Substitutions in a minibinder against a DUF952 domain-containing protein

The target is a DUF952 domain-containing protein from Alphaproteobacteria: MTMIYKICPAQIWQQAETTGFFDGAGIDLADGYIHFSSADQVAETAHLHFAGQDDLVLVEVDAVAINIVWEESRGGQLFPHLFDRLPLSAVVSVWPLGLTTDGTHQLPPHLLTV

The starting minibinder, which is the first template: NARRAFLRRNFLALGGNEELFEEYYQLFLQNREERRRARERRRARGDAEGEEEEEEYYRMRFLAATAELVARARQ

The predicted pose of the binder on its target:
Amino acid sequence: MTMIYKICPAQIWQQAETTGFFDGAGIDLADGYIHFSSADQVAETAHLHFAGQDDLVLVEVDAVAINIVWEESRGGQLFPHLFDRLPLSAVVSVWPLGLTTDGTHQLPPHLLTV
Amino acid sequence: NARRAFLRRNFLALGGNEELFEEYYQLFLQNREERRRARERRRARGDAEGEEEEEEYYRMRFLAATAELVARARQ
């Protein structure tokens, strides 16, 4: 089981919960696919693209359950992309992604021990 | 294809319509090709500086063009 992660505004995720599908947010809409991060990419994604933002959730997804394409992106690293809507049946966990007073996000412990 | 379906769902959810979808899709493809060419020019220069800013510029251009199409759909 390979876990991948999406950082997403909580309100948009609530909409996905009513429909059963997440159709993308933010830059996904401009790029035409859903961007994810691997476990070792989440902290940098939060820092570079979500700094200072509150009301976020971190969504854990089973990459094996969907058609993930790994493509080269920032820094020449491979990132997981989905060229379709995300069915909530592939979602394993959802956490609030809390913002500390110094502007960093508090990641779940299992992302910190890698 | 799945990307076209993804874009159709999003355009309609934003307030677009089927009559304007083909124009929206062609703007997406044009923007994507312009981004591809911009990346090639940076690579040819050996210049990684400003890569993220340039990508954001093209994203914002596409999103602005989308807003114009949605406004037309409401007329």
């Amino acid at each position: 089981m390979t876990m991948i992660y999406k950082i997403c505004p909580a309100q948009i995720w609530q909409q996905a919960e009513t429909t059963g599908f997440f159709d993308g947010a933010g830059i996904d809409l401009a790029d035409g696919y859903i961007h994810f991060s691997s476990a070792d990419q989440v902290a940098e994604t939060a820092h570079l693209h979500f700094a200072g933002q509150d009301d976020l959730v971190l969504v854990e997804v089973d990459a094996v359950a969907i058609n993930i394409v790994w493509e080269e992106s920032r820094g020449g690293q491979l990132f997981p992309h989905l060229f379709d809507r995300l069915p909530l049946s592939a979602v394993v966990s959802v956490w609030p992604l809390g913002l500390t007073t110094d502007g960093t996000h508090q990641l779940p412990p299992h992302l910190l021990t890698v | 294809n799945a990307r076209r379906a993804f874009l159709r769902r999003n355009f309609l959810a934003l307030g677009g319509n089927e009559e304007l979808f083909e124009e929206y899709y062609q703007l997406f493809l044009q923007n994507r090709e312009e981004r591809r060419r911009a990346r090639e020019r940076r690579r040819a220069r050996g210049d990684a500086e400003g890569e993220e800013e340039e990508e954001e510029y093209y994203r914002m251009r596409f999103l602005a063009a989308t807003a114009e199409l949605v406004a037309r759909a409401r007329q």

All structures and binding effects here are computational predictions, not experimental measurements.

1. Q: Arg59, in binder helix 3, lies against target Ile27, Ala30 and Asp31 and forms a salt bridge with Asp31. What follows from changing Arg59 to Tyr? A: The variant is far inferior by the score, and the template stays. No reliable binding arrangement is predicted. Tyrosine has no positive charge for Asp31, and its rigid ring may fit poorly where a flexible chain lay.

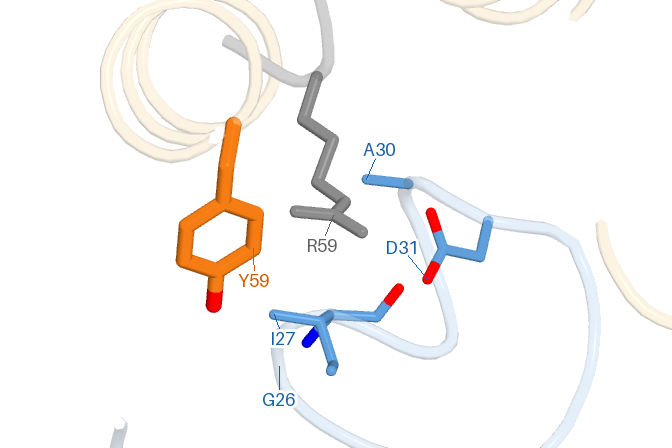
Arg59 to Tyr near target Gly26, Ile27, Ala30 and Asp31, with the old side chain gray, the new one orange and target residues blue. Each close-up shows one of several predicted models, with close polar atoms joined by dashes; the text goes by what most predictions agree on, which may be fewer bonds.

2. Q: Asn31, in binder helix 2, has no consistent contact with the target. How does Asn31 to His fare? A: It is predicted to be deleterious. Histidine makes no lasting contact either. Although binder Ala2 now meets target Asp84, binder Phe6 and Asn10 both lose their hold on target Asp23, so the effect is probably indirect.

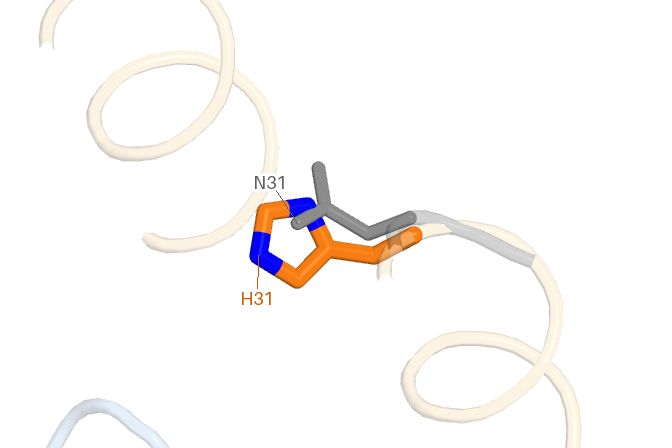
Asn31 to His, with the old binder laid onto the new pose and no target residue near enough to draw.

3. Q: Leu63, in binder helix 3, rests on target Ala30. What is the effect of Leu63 to Asp? A: The prediction is neutral, and the template is retained. Aspartate only grazes Ala30, and binder Asn10 loses its hydrogen bond to the target Asp23 backbone. Leucine's nonpolar contact seems to contribute little here, unless a new salt bridge from binder Arg43 to target Glu72 compensates.

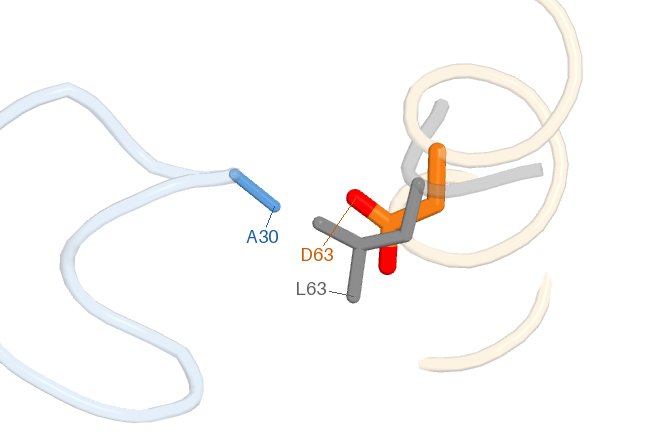
Leu63 to Asp beside target Ala30.

4. Q: Arg9, in binder helix 1, forms salt bridges with target Asp23 and Asp84 while lying against the like-charged target Arg85. How does Arg9 to Trp compare? A: By the score, it is inferior. Tryptophan still leans on Arg85 but loses both salt bridges. These apparently matter more than relief from the neighboring positive charge, or a new pairing of binder Glu52 with target Arg74.

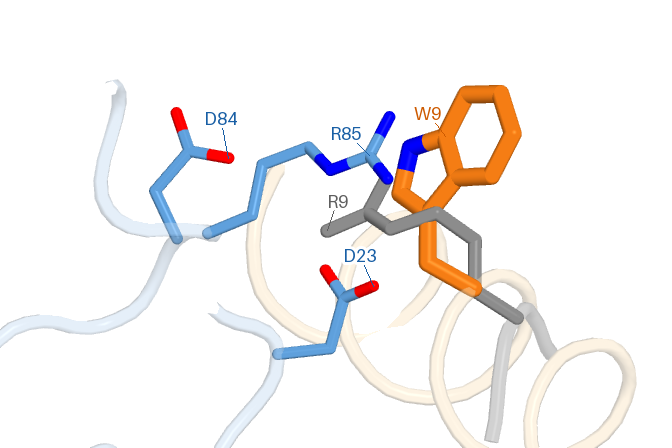
Arg9 to Trp among target Asp23, Asp84 and Arg85.

5. Q: Leu7, in binder helix 1, brushes target Leu29 and Gly32. What does Leu7 to Val do? A: The substitution is predicted to be deleterious. Valine brushes only Gly32, and binder Asn10 loses its hydrogen bond to the target. Shorter and branched close to the backbone, valine suits helices less well than leucine and may unsettle this part of the binder.

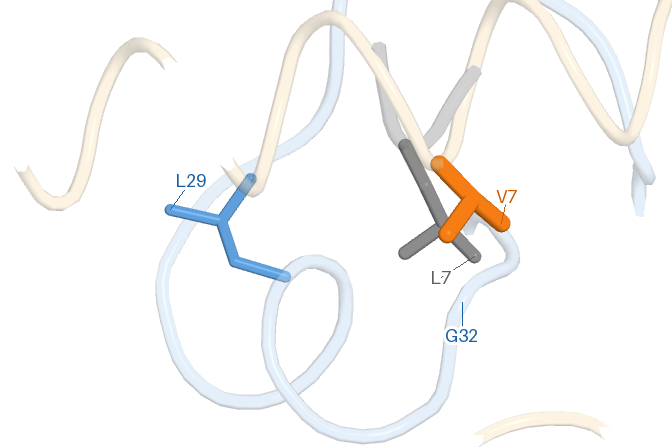
Leu7 to Val near target Leu29 and Gly32.

6. Q: Arg3, in binder helix 1, sits against target Phe83. What happens with Arg3 to Lys? A: This variant is inferior by the score. Lysine preserves both the charge and the Phe83 contact, so neither is sufficient. The Asn10 hydrogen bond to the target disappears again, but it also did in neutral variant 3, so the contacts offer no clear explanation.

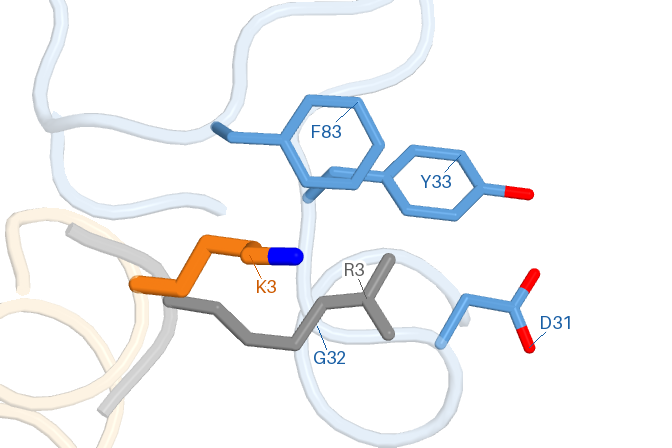
Arg3 to Lys near target Asp31, Gly32, Tyr33 and Phe83.

7. Q: Binder Arg9 pairs with target Asp23 and Asp84, next to target Arg85. How does Arg9 to Lys fare? A: A deleterious effect is predicted. Lysine pairs with Asp23 alone and remains near the charge of Arg85. The binder shifts, separating its Asn10 from target Asp23 and Leu29 and moving its Phe28 from target Asp31 to Phe83. Arginine's broad, forked tip probably spans two carboxylates in a way that a single amino group cannot.

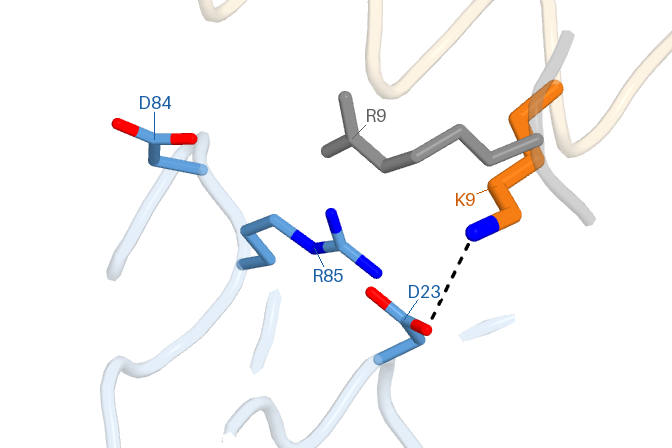
Arg9 to Lys among target Asp23, Asp84 and Arg85.

8. Q: The same binder arginine faces two target aspartates and target Arg85. What is the result of Arg9 to Asp? A: The score finds it inferior, and the starting design remains the template. The new aspartate holds no consistent contact, and binder Phe6 comes away from target Tyr33 and Ile34. A short acidic side chain is probably repelled by Asp23 and Asp84, and it forms no pair with Arg85.

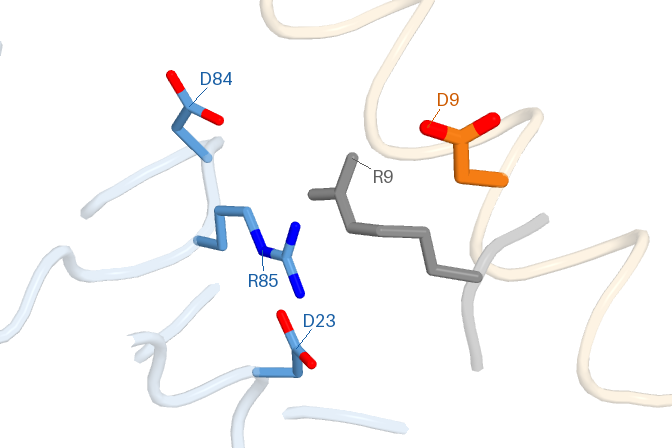
Arg9 to Asp among target Asp23, Asp84 and Arg85.

9. Q: Tyr24, in binder helix 2, makes glancing contact with target Leu29. What does Tyr24 to Leu bring? A: It is predicted to be beneficial and becomes the template. The new leucine has no lasting target contact, but binder Phe6 and Leu63 now reach target Leu29. Target Gly32 gains binder Arg3 as a neighbor and loses binder Phe28. Removing the bulky ring may let the helices settle more closely around Leu29.

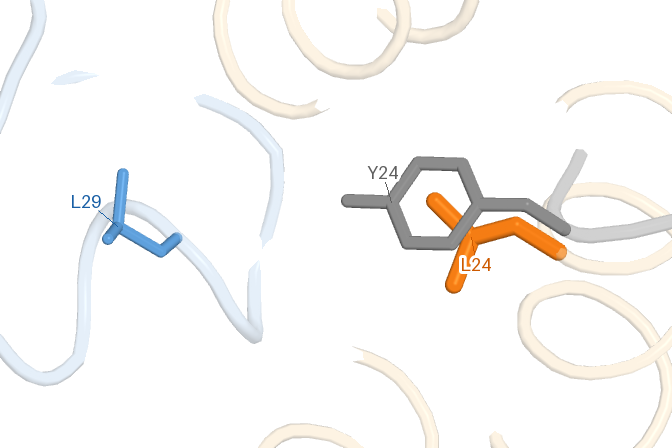
Tyr24 to Leu near target Leu29.

10. Q: Phe28, in binder helix 2, rests on target Asp31, while Glu56, in helix 3, skims target Ile27. How do Phe28 to Lys and Glu56 to Gln fare together? A: The pair is predicted to be strongly deleterious. No dependable complex emerges, although lysine might in principle pair with Asp31. Losing the aromatic ring is a plausible cause, but this variant cannot separate the two substitutions.

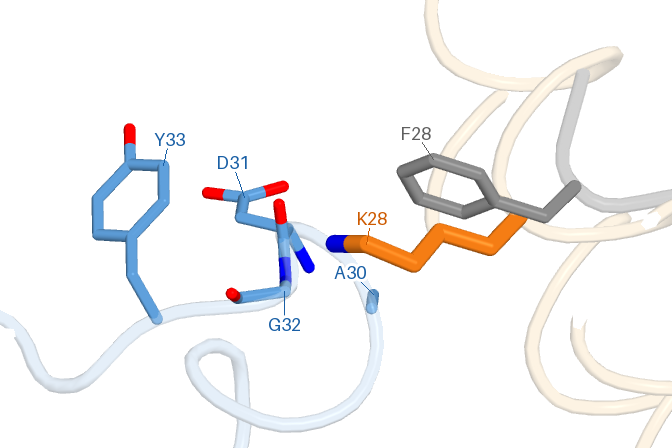
Phe28 to Lys near target Ala30, Asp31, Gly32 and Tyr33, with the variant laid onto the earlier design's pose.

11. Q: Asn10, in binder helix 1, hydrogen-bonds to the backbone of target Asp23 and touches target Leu29. What comes of Asn10 to Arg? A: The variant is inferior to the template by the score. Arginine touches both residues but forms neither the hydrogen bond nor a salt bridge. Binder Phe6 loses target Leu29, and binder Ala2 loses target Phe83. Despite some gains elsewhere, a compact amide seems to fit this site better than a long cation.

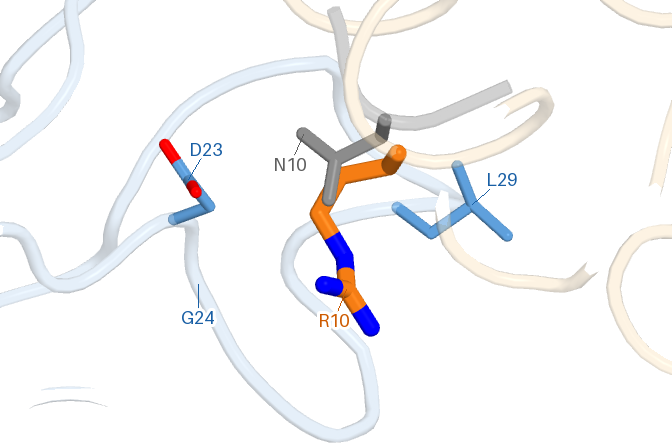
Asn10 to Arg near target Asp23, Gly24 and Leu29.

12. Q: Binder Arg3 now lies against target Gly32, Tyr33 and Phe83. How does Arg3 to Gln compare? A: It is superior by the score and is carried forward as the template. Glutamine gives up Tyr33, keeps Gly32 and Phe83, and adds a hydrogen bond to the backbone of target Asp31. Binder Glu52 also gains one with target His49. Neither arginine nor lysine formed a salt bridge here, so a neutral amide that engages the backbone is plausibly more useful than a charge.

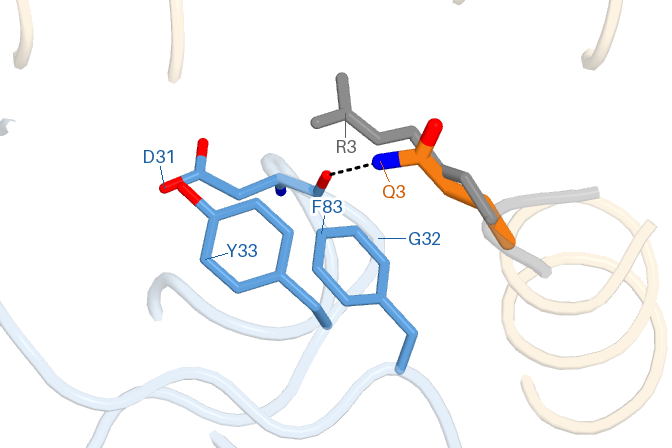
Arg3 to Gln near target Asp31, Gly32, Tyr33 and Phe83.

13. Q: Phe6, in binder helix 1, nestles among target Asp23, Asp28, Leu29, Gly32, Tyr33 and Ile34. What is predicted for Phe6 to Asn? A: The effect is strongly deleterious. Asparagine leaves that patch and merely grazes target Phe83, Asp84 and Arg85, while binder Leu63 loses target Leu29. A small polar group probably cannot fill the space or shield the nonpolar surface that the ring covers.

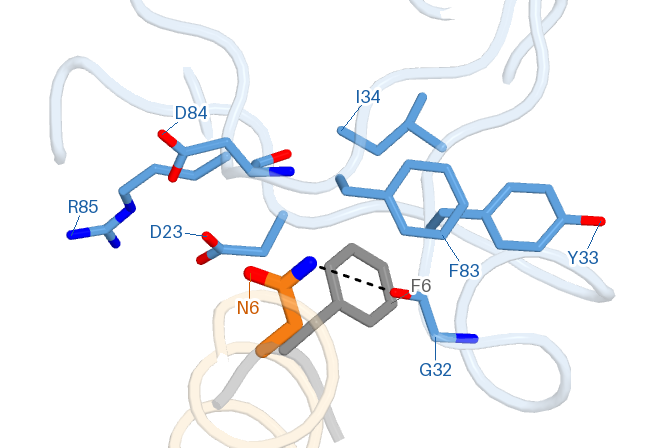
Phe6 to Asn near target Asp23, Gly32, Tyr33, Ile34, Phe83, Asp84 and Arg85.

14. Q: Binder Arg59 still lies along target Ile27 and Ala30 and pairs with target Asp31. What does Arg59 to Phe do? A: By the score, the variant is far inferior. The model cannot place the binder with confidence. Phenylalanine could in principle suit Ile27 and Ala30, but like tyrosine it offers Asp31 no countercharge, which suggests that nonpolar contact alone is not enough.

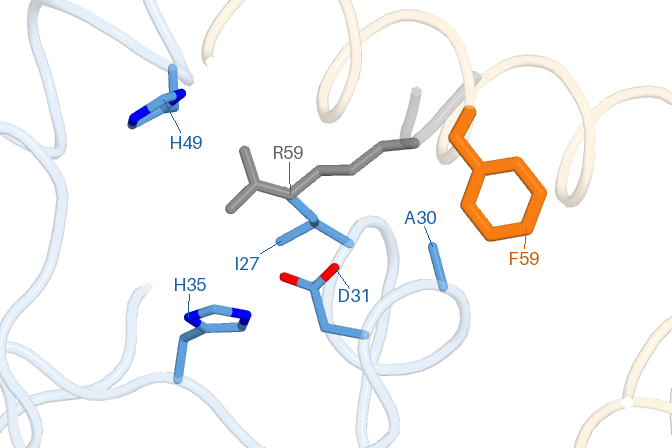
Arg59 to Phe near target Ile27, Ala30, Asp31, His35 and His49.

15. Q: Binder Phe28 rests on target Asp31. How does Phe28 to Gln fare? A: It is predicted to be strongly deleterious. Glutamine only brushes target Gly32. In binder helix 1, Gln3 and Leu7 lose Gly32, and Ala2 loses target Phe83. The ring may therefore brace helix 1 as well as touching the target. That would also fit variant 10, without clearing its substitution at position 56.

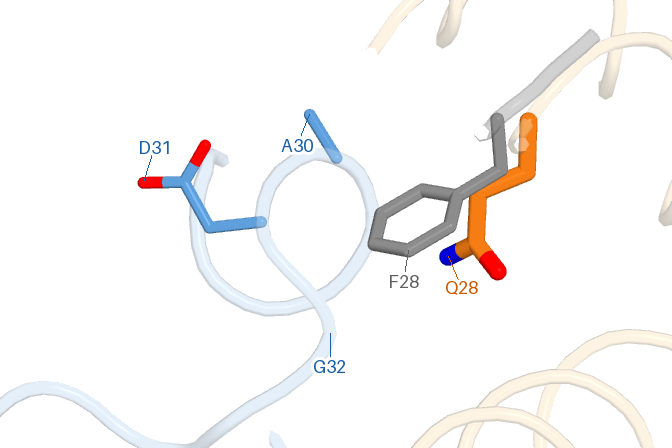
Phe28 to Gln near target Ala30, Asp31 and Gly32.

16. Q: Arg43, in binder helix 2, has no consistent target contact, and binder Glu56 skims target Ile27. What is the joint effect of Arg43 to Ser and Glu56 to Asp? A: The variant is superior by the score, and both substitutions enter the template. Neither new residue holds on to the target, so the contacts do not explain the gain. Nor can it be credited to either substitution alone.

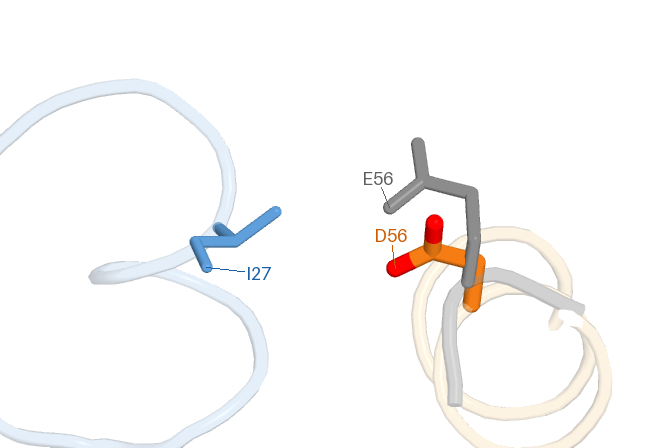
Glu56 to Asp near target Ile27.

17. Q: In this template, binder Arg59 keeps its contacts with target Ile27 and Ala30 and its salt bridge to target Asp31. How does Arg59 to Tyr fare in this setting? A: The prediction is strongly deleterious, as in variant 1. Again no reliable arrangement of the two proteins is found. The accumulated substitutions have apparently not made this arginine dispensable.

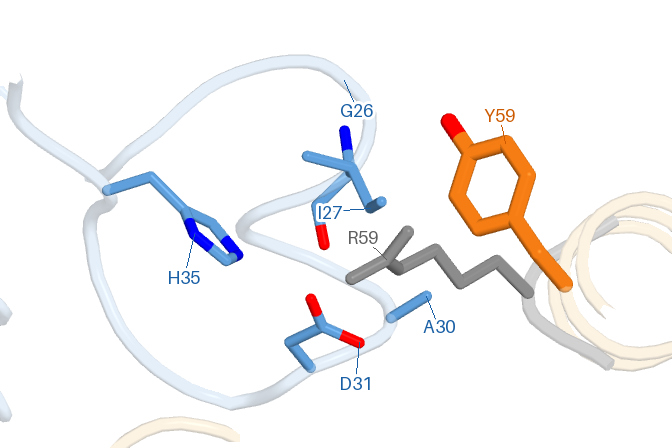
Arg59 to Tyr near target Gly26, Ile27, Ala30, Asp31 and His35.

18. Q: Binder Arg9 continues to bridge target Asp23 and Asp84 beside target Arg85. What follows from Arg9 to Gln? A: The variant is far inferior by the score, and the template stays. Its placement on the target is uncertain. Glutamine can form hydrogen bonds but no salt bridges, consistent with a need to engage both aspartates. Charge alone does not explain why the drop exceeds that for Arg9 to Asp, though the templates differ.

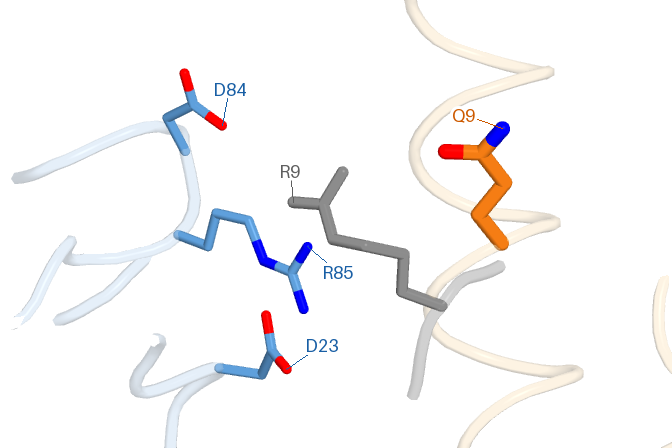
Arg9 to Gln near target Asp23, Asp84 and Arg85, with the variant laid onto the earlier design's pose.

The best design overall is variant 16, which carries Arg3 to Gln, Tyr24 to Leu, Arg43 to Ser and Glu56 to Asp. It is far superior to the start by the score, and its interface is predicted with confidence.

Its sequence: NAQRAFLRRNFLALGGNEELFEELYQLFLQNREERRRARERRSARGDAEGEEEEEDYYRMRFLAATAELVARARQ

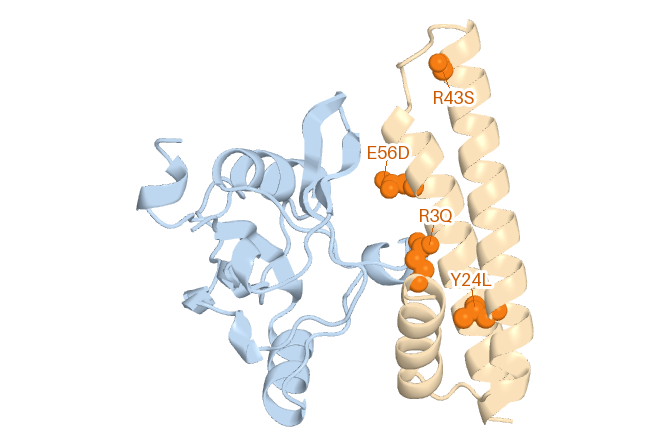
The whole final complex, with the target pale blue, the binder pale orange and side chains that differ from the start as orange spheres.

For this target, the predictions favor a binder that wraps the short helix from target Ile27 to Asp31 and the neighboring loops. Binder Phe6 supplies a large nonpolar ring against target Leu29, Gly32, Tyr33 and Ile34, and binder Phe28 supplies another against target Asp31. Arginine is preferred at binder position 9, spanning target Asp23 and Asp84, and at position 59, pairing with target Asp31. Binder Arg35 also pairs with Asp31 but is untested.

Neutral amides are favored facing the target backbone: binder Gln3 at target Asp31 and binder Asn10 at target Asp23. Leucine is preferred over valine at binder position 7 and over tyrosine at 24, while position 63 tolerates aspartate. Ser43 and Asp56 are supported only as a pair.

In the binder, the predictions argue most strongly against aromatic rings at 59, polar replacements for Phe6 or Phe28, and glutamine at 9. They also disfavor every other replacement tried for Arg9, even lysine, along with lysine at 3, arginine at 10 and histidine at 31.